Editing an antibody against a VapC family toxin

A lone tryptophan lies among the lysines, arginines and aliphatic side chains of a mostly helical site on a type II toxin-antitoxin VapC family toxin from Pyrococcus kukulkanii. The binder is an antibody Fv, with its heavy chain (HC) and light chain (LC) numbered sequentially rather than by an antibody scheme. All structures and effects here are computed, so each verdict rests on a predicted interface and not on an experiment.

Target sequence, possibly one domain of the protein: MYDVNVFIYWLTSHPEFGKKAKMWIKRMERGGEYITSSLTLYEVAVIISGLVNKSLRDREFLEKTLTPLLEIQNLRIEPLLKQDFVNALSIAKKYKLDLEDSLHLSRGN

Starting Fv: VH: DVHLQESGPGLVKPSQSLSLTCYVTGYDLDKFPELTWIRQFPGNKLEWMGYINYFGIINYNPSLKNRISITRDTSKNQFFLKLNSVTAEDTASYYCAATKEIPSDAKEYWGQGTTLTVSS VL: QIVLTQSPAIMSASPGEKVTLTCSASSTVDTDLLYWYQQKPGSSPKLWIYSTSKLASGVPARFSGSGSGTSYSLTISSLEAEDGASYFCHQDYTYPDTFGGGTKLEIK

Computed backbone of the complex, before any changes:
Amino acid sequence: MYDVNVFIYWLTSHPEFGKKAKMWIKRMERGGEYITSSLTLYEVAVIISGLVNKSLRDREFLEKTLTPLLEIQNLRIEPLLKQDFVNALSIAKKYKLDLEDSLHLSRGN
Amino acid sequence: DVHLQESGPGLVKPSQSLSLTCYVTGYDLDKFPELTWIRQFPGNKLEWMGYINYFGIINYNPSLKNRISITRDTSKNQFFLKLNSVTAEDTASYYCAATKEIPSDAKEYWGQGTTLTVSS
Amino acid sequence: QIVLTQSPAIMSASPGEKVTLTCSASSTVDTDLLYWYQQKPGSSPKLWIYSTSKLASGVPARFSGSGSGTSYSLTISSLEAEDGASYFCHQDYTYPDTFGGGTKLEIK
């Protein structure tokens, strides 16, 4: 349960996908261990800010957006490391992907 | 310590609009992930009417979407329901409800309800 | 939208009896997003069971919930006089949210 879209659909209460996203979040909190990247936090903030027309300088918006992600039980948020960017450059060149997709692939192996 | 209380006119004439206020104490309105209106008809049937989340994103029951408006005023710690063009079929008890826990959408906190009668 | 059917609308039972209330869905509901509410006359509904089988805070252990797919139930292992109320199932799996019609449980 670490796909960026799951968190977006959940937090925005998406009319089509929001309820399924909520189901995945509830299942994550029941048990197990789940991992996502700190890149996910940034991506969620950027995407939701555009959807609700809020600035990334708005501290109330950032707290509302990021606090729920930081408080998910059984979700570990792993830092981006220098090596992840080194790997992502190779992936972006080989598969002609943008930086965000390349970073996600570099973390996934 | 969370308390919700509905307030409204009690009686509304057909074709007019009903307006309800949910007064919230014991918790900041804008920290509830979801603020919901639910009504209960004579005969006990419950109907979810819609909600507003803490980003201000709103979802309405499709059966009401052309008549319903949900809004909030975080500075007053209140949220509101407006239902236009009412008929006798809108006679019901109206509840505001809230969810405090994420990711839960269980309706943990309910007001006491207020009865709205639509009658000539 | 998913229709939740609770039958019968009224059920009577005596203290000490085991009571099972049913909720049937018109299509599959996820167990994490199926809830039960208890409502006494003159009061608002109260969350009673969430995620099909988990008891809300303060709910006596004699209550339990079960089910999957389209078939769900609330069971009271040994009825007490205070359990007389209406019970509603609620699904939040498909938009829009829907409630069952309720079963009124009367104590003899």
């Amino acid at each position: 349960m670490y796909d960026v879209n799951v968190f977006i659909y959940w937090l925005t209460s998406h009319p089509e996908f929001g309820k399924k996203a909520k189901m995945w979040i509830k299942r994550m909190e029941r048990g197990g261990e789940y991992i996502t990247s700190s890149l996910t936090l940034y991506e969620v903030a950027v995407i939701i800010s555009g959807l609700v027309n809020k600035s990334l300088r708005d501290r109330e918006f950032l707290e509302k957006t990021l606090t729920p992600l930081l408080e998910i039980q059984n979700l570990r948020i792993e830092p981006l490391l220098k090596q992840d960017f080194v790997n992502a450059l190779s992936i972006a060149k080989k598969y002609k992907l943008d930086l965000e997709d390349s970073l996600h692939l570099s973390r996934g192996n | 310590d969370v308390h919700l209380q509905e307030s409204g006119p009690g009686l509304v004439k057909p074709s007019q609009s009903l307006s309800l206020t949910c007064y919230v104490t014991g918790y900041d309105l804008d920290k509830f992930p979801e603020l919901t209106w639910i009504r209960q008809f004579p005969g006990n049937k419950l109907e979810w009417m819609g909600y507003i989340n803490y980003f201000g994103i709103i979802n309405y029951n499709p059966s009401l979407k052309n008549r319903i408006s949900i809004t909030r005023d975080t500075s007053k710690n209140q949220f509101f329901l407006k239902l236009n063009s009412v008929t006798a079929e809108d006679t019901a008890s109206y509840y505001c409800a809230a969810t405090k826990e994420i990711p839960s959408d269980a309706k943990e906190y309910w007001g006491q309800g207020t009865t709205l009668t639509v009658s000539s | 939208q998913i229709v939740l059917t609770q039958s019968p609308a009224i059920m009577s039972a005596s203290p000490g009896e085991k009571v099972t209330l049913t909720c049937s869905a018109s299509s599959t509901v996820d167990t994490d997003l199926l809830y039960w509410y208890q409502q006494k006359p003159g009061s608002s509904p109260k969350l009673w069971i969430y995620s099909t089988s988990k008891l809300a805070s303060g709910v006596p252990a004699r209550f339990s919930g079960s089910g999957s797919g389209t078939s769900y139930s609330l069971t009271i292992s040994s009825l007490e006089a205070e359990d007389g109320a209406s019970y509603f199932c609620h699904q939040d799996y498909t938009y829009p949210d829907t409630f069952g019609g309720g079963t009124k449980l009367e104590i003899k």

At the outset, HC CDR-H2 lies against target residues 11 to 13 and neighboring helices, CDR-H3 reaches target Trp10, and the LC faces a basic stretch from target Lys19 to Arg30. Each step edits the reference, meaning the best design so far, and is compared with it.

The first step, HC Asn59Tyr/LC Asp30Tyr, is predicted to diminish binding. HC Asn59 in CDR-H2 hydrogen-bonds to the target Ser13 backbone, while LC Asp30 in CDR-L1 touches target Met23 and pairs with Arg27. With two bulky rings in their place, the complex cannot be modelled reliably, and neither edit can be singled out.

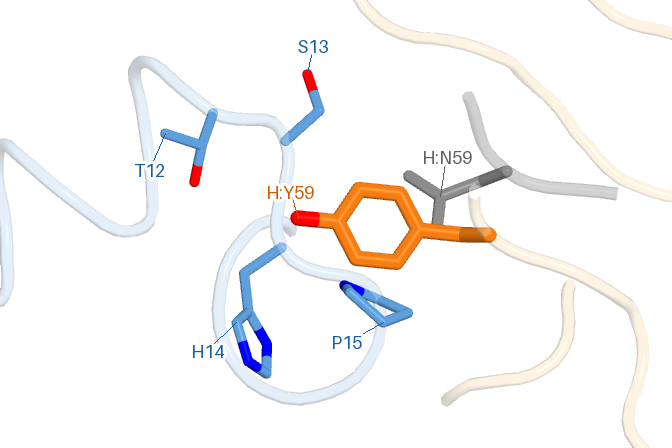
HC Asn59Tyr near target Thr12, Ser13 and Pro15, with the old side chain gray, the new one orange and target residues blue. Dashes in these pictures mark polar contacts in a single prediction; some don't hold up in repeat predictions, and the text doesn't count them.

LC Leu33Glu is predicted to be neutral. This CDR-L1 leucine rests against target Lys22, Met23 and Lys26, whereas glutamate forms a salt bridge with Lys26. The new charge pair seems only to repay the lost packing, and the reference stands.

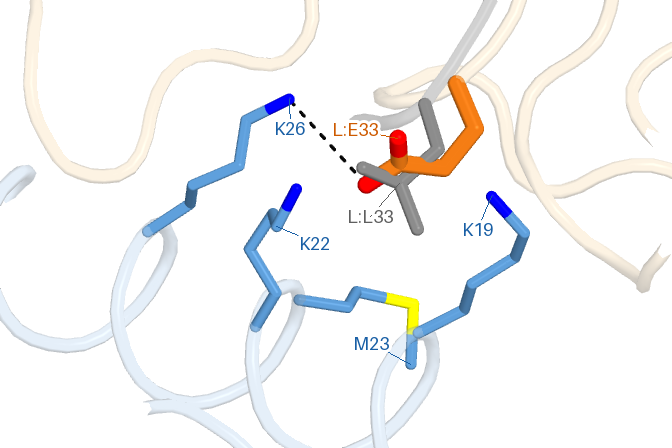
LC Leu33Glu beside target Lys19, Lys22, Met23 and Lys26.

HC Asn59Lys/Asp105Ser is predicted to be strongly deleterious. It replaces the asparagine bonded to target Ser13 and removes the CDR-H3 aspartate paired with target Lys22. No dependable pose emerges. Both edits make the binder more positive, which plausibly suits this basic surface poorly.

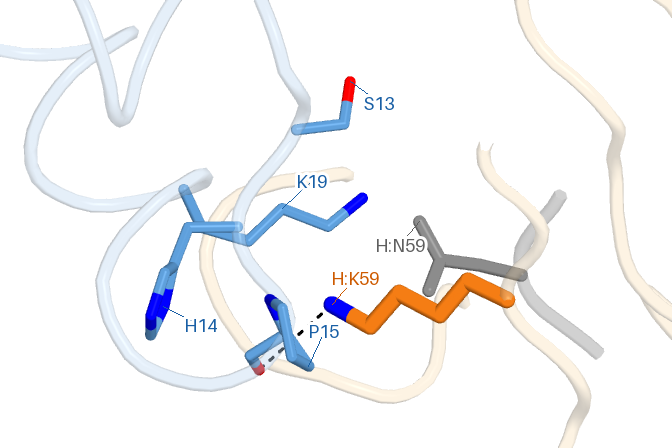
HC Asn59Lys near target Ser13, His14, Pro15 and Lys19.

With LC Leu33Tyr/Asp97Glu, the prediction is diminished binding. The tyrosine packs along target Lys19, Lys22 and Met23 and hydrogen-bonds to their helix backbone, but Glu97 in CDR-L3 loses the aspartate's salt bridge to target Lys19. The pairings of LC Asp30 with target Arg27 and LC Asp92 with target Lys22 also vanish, so the new contacts apparently cannot offset the disrupted charge network.

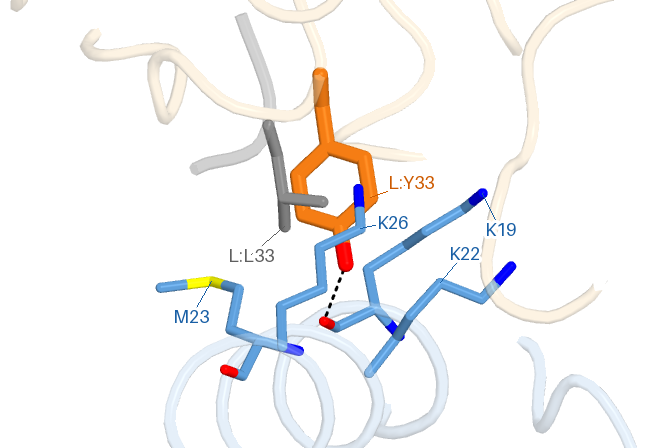
LC Leu33Tyr beside target Lys19, Lys22, Met23 and Lys26.

LC Tyr93Gln/Tyr95Phe, in CDR-L3, leaves predicted binding about the same. Gln93 gives up the ring's contact with target Met23 and only grazes Lys19, while Phe95 lies against target Lys19 as tyrosine does. Neither the ring at 93 nor the hydroxyl at 95 looks essential.

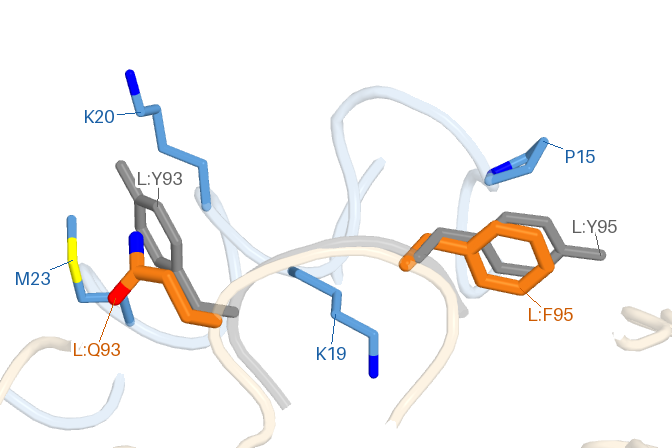
LC Tyr93Gln/Tyr95Phe near target Pro15, Lys19, Lys20 and Met23.

HC Ile57Asn is predicted to have little effect. In CDR-H2, isoleucine's packing against target Thr12 and Val52 gives way to a hydrogen bond with the Thr12 backbone, apparently an even exchange.

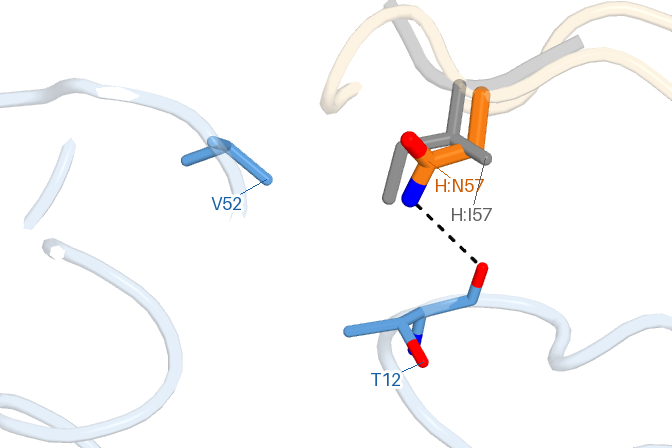
HC Ile57Asn beside target Thr12 and Val52.

For HC Phe55Leu/LC Asp30Thr, the prediction is neutral. The CDR-H2 phenylalanine sits among target Leu11, Ile48, Phe61, Lys64 and Thr65, and the smaller leucine keeps Leu11, Ile48 and Lys64. LC Thr30 still touches target Met23 but cannot form the Arg27 salt bridge, and HC Tyr54 loses a backbone hydrogen bond to target Lys64. The contacts do not explain why these losses cost so little.

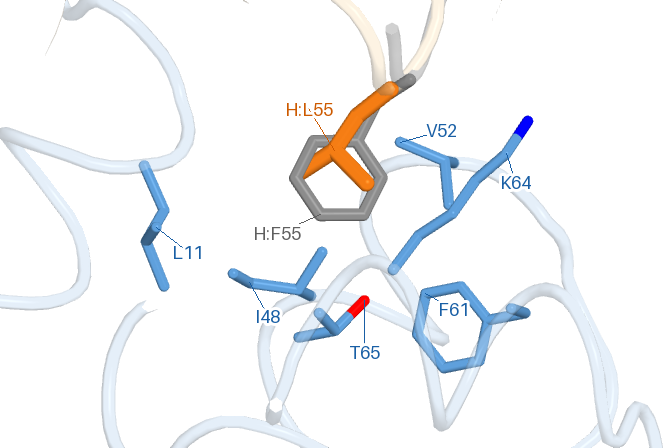
HC Phe55Leu among target Leu11, Ile48, Phe61, Lys64 and Thr65.

HC Asn53Thr/Pro103Ala is predicted to diminish binding sharply. Asn53 in CDR-H2 hydrogen-bonds to the target Leu11 backbone and to Ser13, and Pro103 in CDR-H3 nestles against target Trp10, Ile25, Lys26 and Glu29. The variant has no trustworthy pose. Two anchors may be disturbed at once, though this step cannot apportion the damage.

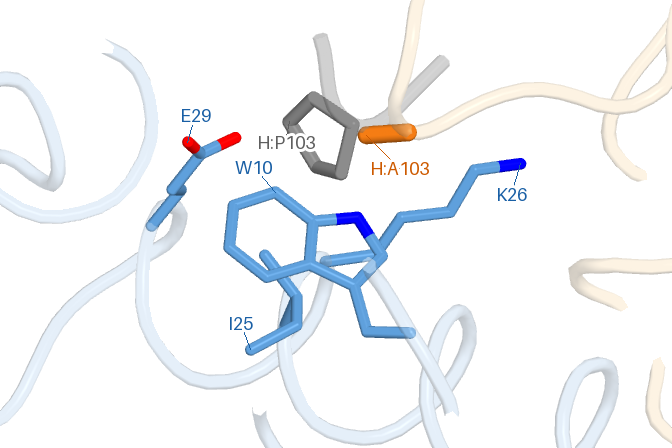
HC Pro103Ala near target Trp10, Ile25, Lys26 and Glu29.

HC Ile102Thr/LC Asp32Glu is predicted to be neutral. In CDR-H3, threonine loses isoleucine's contacts with target Trp10 and Pro68. In CDR-L1, glutamate keeps the backbone hydrogen bond to target Lys26 and the salt bridge to Arg30, and adds packing against both. LC Ser51 gains a hydrogen bond to target Lys26 as HC Pro103 leaves it. Gains and losses may be cancelling.

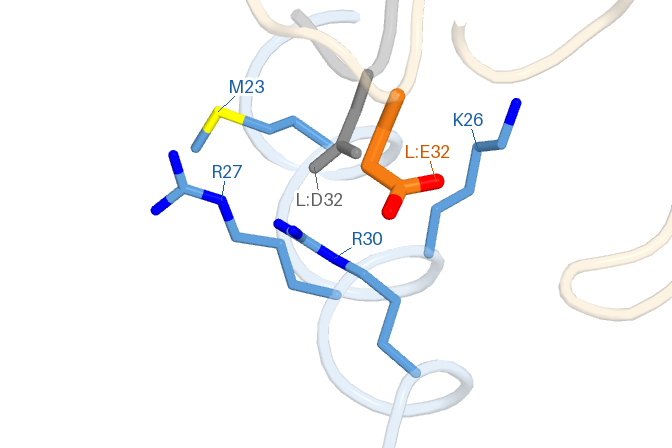
LC Asp32Glu beside target Met23, Lys26, Arg27 and Arg30.

LC Asp92Tyr is predicted to be deleterious. This CDR-L3 aspartate pairs with both target Lys19 and Lys22, whereas the uncharged ring merely leans on Lys19. LC Asp32 also loses its backbone bond to target Lys26. New contacts from HC Tyr51 to target Ser13 and LC Tyr95 to target Pro15 seem a poor substitute for the charge pairs.

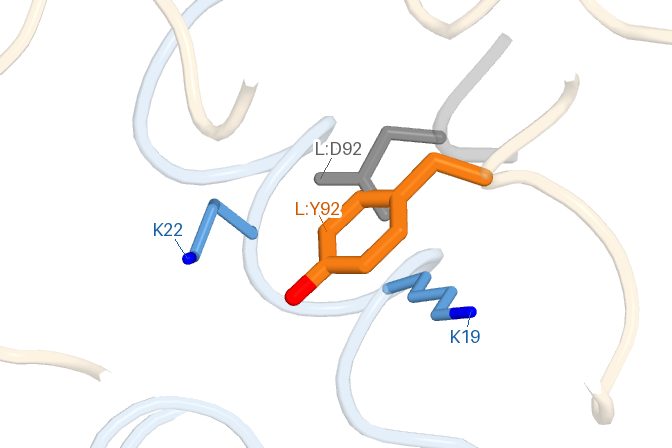
LC Asp92Tyr beside target Lys19 and Lys22.

HC Phe55Tyr makes little difference to predicted binding. The ring stays against target Leu11, Ile48 and Phe61, trades Lys64 for Val52, and now hydrogen-bonds to Thr65. This largely hydrophobic pocket seems to accept a hydroxyl without rewarding it.

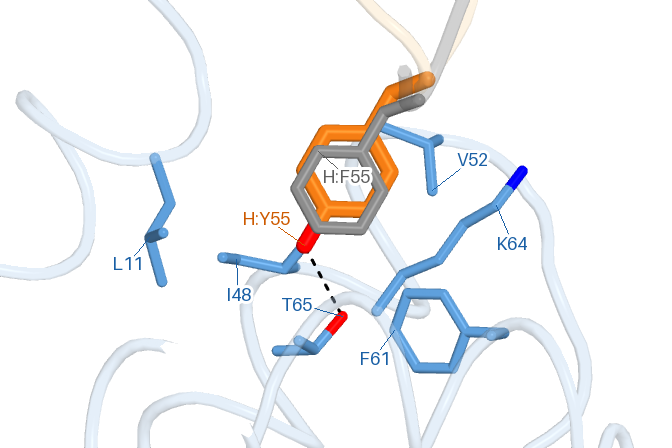
HC Phe55Tyr among target Leu11, Ile48, Val52, Phe61 and Thr65.

LC Asp32Glu on its own is predicted to boost binding, and it becomes the reference. The backbone bond to target Lys26 and the Arg30 salt bridge persist, and the longer side chain now packs against target Lys26, Arg27 and Arg30. An extra methylene probably lets it lie along these long basic residues while keeping its charge paired. This also suggests that HC Ile102Thr masked the benefit earlier.

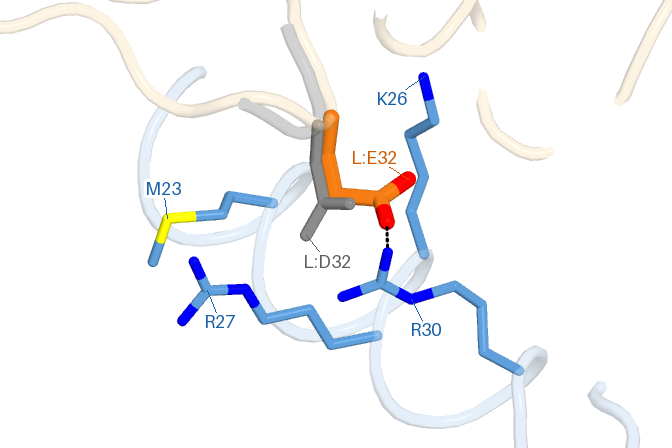
LC Asp32Glu beside target Lys26, Arg27 and Arg30.

HC Ile57Pro/Ala106Thr is predicted to be beneficial, and both edits join LC Glu32 in the reference. Pro57 keeps target Thr12 but releases Val52, while CDR-H3 position 106 has no stable target contact before or after. The gains appear elsewhere: HC Asn53 packs against target Thr12 and Ser13, and HC Glu101 pairs with target Lys22, although HC Ile102 leaves target Pro68. A shift in loop shape is a plausible cause, but neither edit can take sole credit.

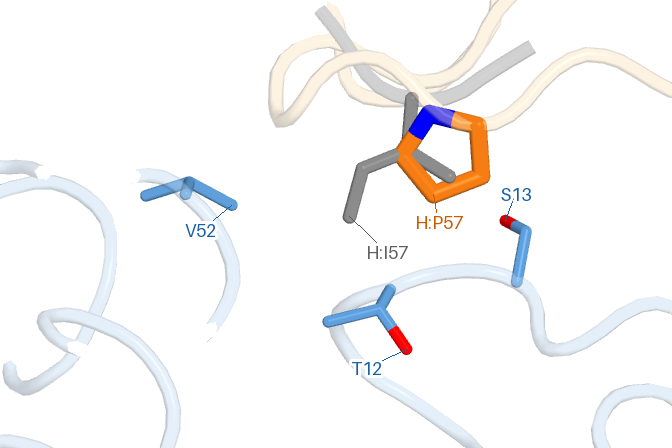
HC Ile57Pro near target Thr12, Ser13 and Val52.

LC Thr94Glu/Tyr95Asn comes out neutral in the prediction. Position 94 only brushes target Lys19 with either side chain, and Asn95 still packs against that lysine. HC Asp30 loses its packing with target Lys64. Adding an acid near a lysine does not guarantee a salt bridge, and the reference is unchanged.

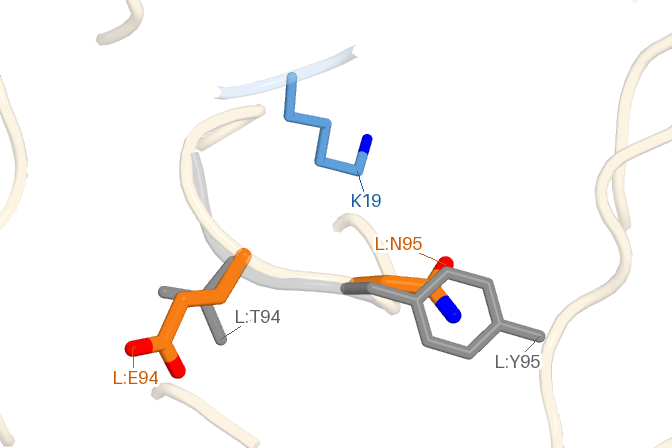
LC Thr94Glu/Tyr95Asn beside target Lys19.

HC Pro103Ala alone is predicted to diminish binding. In the reference, proline packs against target Ile25 and Ile72, but alanine only skims Trp10 and Lys26. The HC Glu101 salt bridge to target Lys22 and the HC Pro57 contact with target Thr12 disappear, and new contacts to target Ser13, Lys64 and Pro68 do not compensate. Proline probably supplies both nonpolar surface and a constrained CDR-H3 backbone.

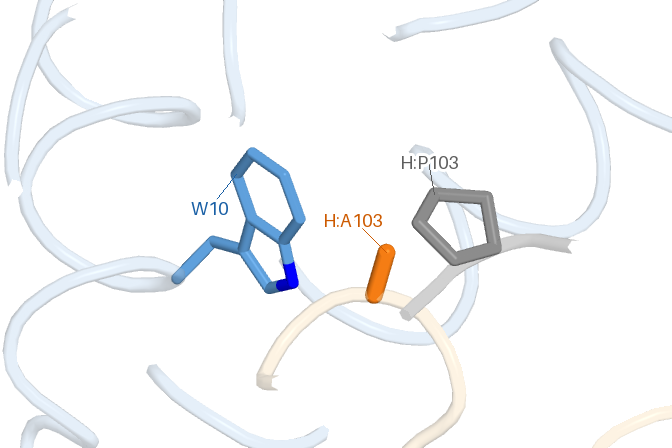
HC Pro103Ala near target Trp10, with the old binder laid onto the new pose.

HC Tyr54Gln/Pro103Ala is predicted to be strongly deleterious. Tyr54 in CDR-H2 packs against target Lys64 and makes backbone-mediated hydrogen bonds with it, whereas glutamine hardly reaches it. Ala103 again makes only glancing contact, HC Glu101 loses target Lys22, and HC Phe55 loses target Val52. Since the drop exceeds that of Pro103Ala alone, the tyrosine likely contributes in its own right.

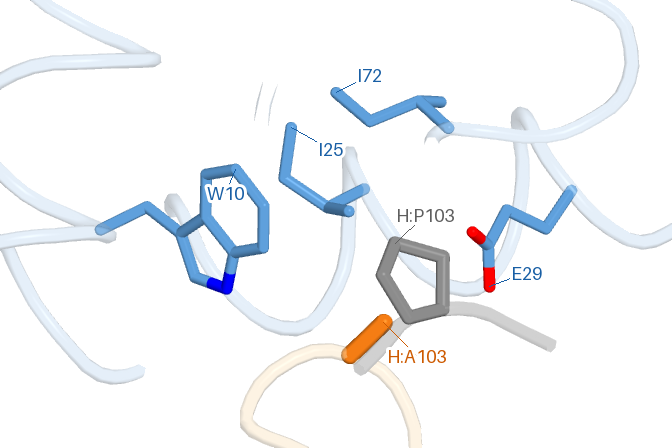
HC Pro103Ala near target Trp10, Ile25, Glu29 and Ile72.

LC Asp92Glu is predicted to diminish binding. Glutamate keeps the salt bridge to target Lys22 but loses Lys19, and HC Glu101 no longer pairs with target Lys26. Tyrosine also forfeits the Lys19 salt bridge, so this position seems to need aspartate's short reach as well as its charge.

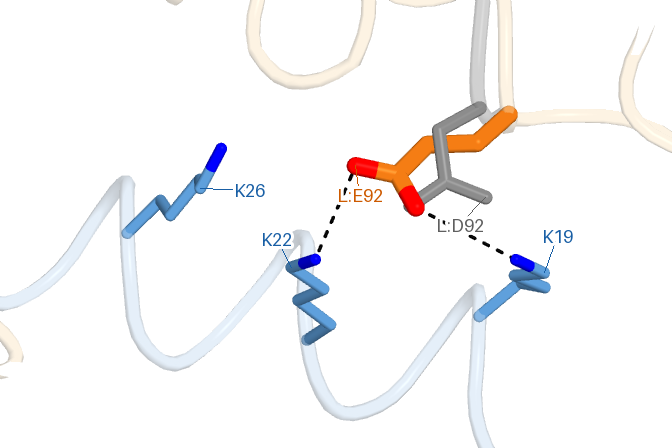
LC Asp92Glu beside target Lys19, Lys22 and Lys26.

The best design overall carries LC Asp32Glu and HC Ile57Pro/Ala106Thr. It is predicted to bind far better than the starting Fv, with moderate confidence in the modelled interface.

Final Fv: VH: DVHLQESGPGLVKPSQSLSLTCYVTGYDLDKFPELTWIRQFPGNKLEWMGYINYFGPINYNPSLKNRISITRDTSKNQFFLKLNSVTAEDTASYYCAATKEIPSDTKEYWGQGTTLTVSS VL: QIVLTQSPAIMSASPGEKVTLTCSASSTVDTELLYWYQQKPGSSPKLWIYSTSKLASGVPARFSGSGSGTSYSLTISSLEAEDGASYFCHQDYTYPDTFGGGTKLEIK

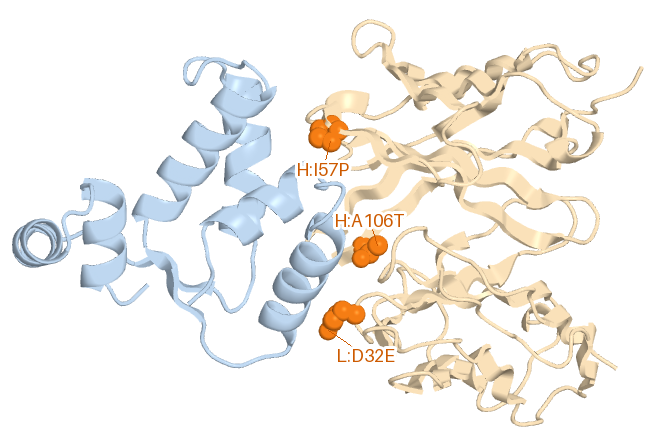
The whole final complex, with the target pale blue, the binder pale orange and side chains that differ from the start as orange spheres.

Against the target's basic helix, the predictions favor well-placed acids of suitable length: aspartate at LC 92 for target Lys19 and Lys22, and glutamate at LC 32 for target Lys26, Arg27 and Arg30. LC Asp97 and HC Glu101 complete that network. On the less charged side, they favor HC Pro103 against target Ile25 and Ile72, HC Tyr54 against target Lys64, and a hydrophobic or aromatic side chain at HC 55 in the pocket by target Leu11 and Ile48. HC Pro57 and Thr106 are favored as a pair.

LC 33 accepts leucine or glutamate, and LC 93 to 95 tolerate several substitutions. HC Asn53 and Asn59, which hydrogen-bond around target Ser13, are prudent to keep, though they are tested only in paired edits. The predictions argue against trimming HC Pro103, lengthening or neutralizing LC Asp92, and adding bulk or positive charge at the expense of the salt bridges to target Lys19 and Lys22.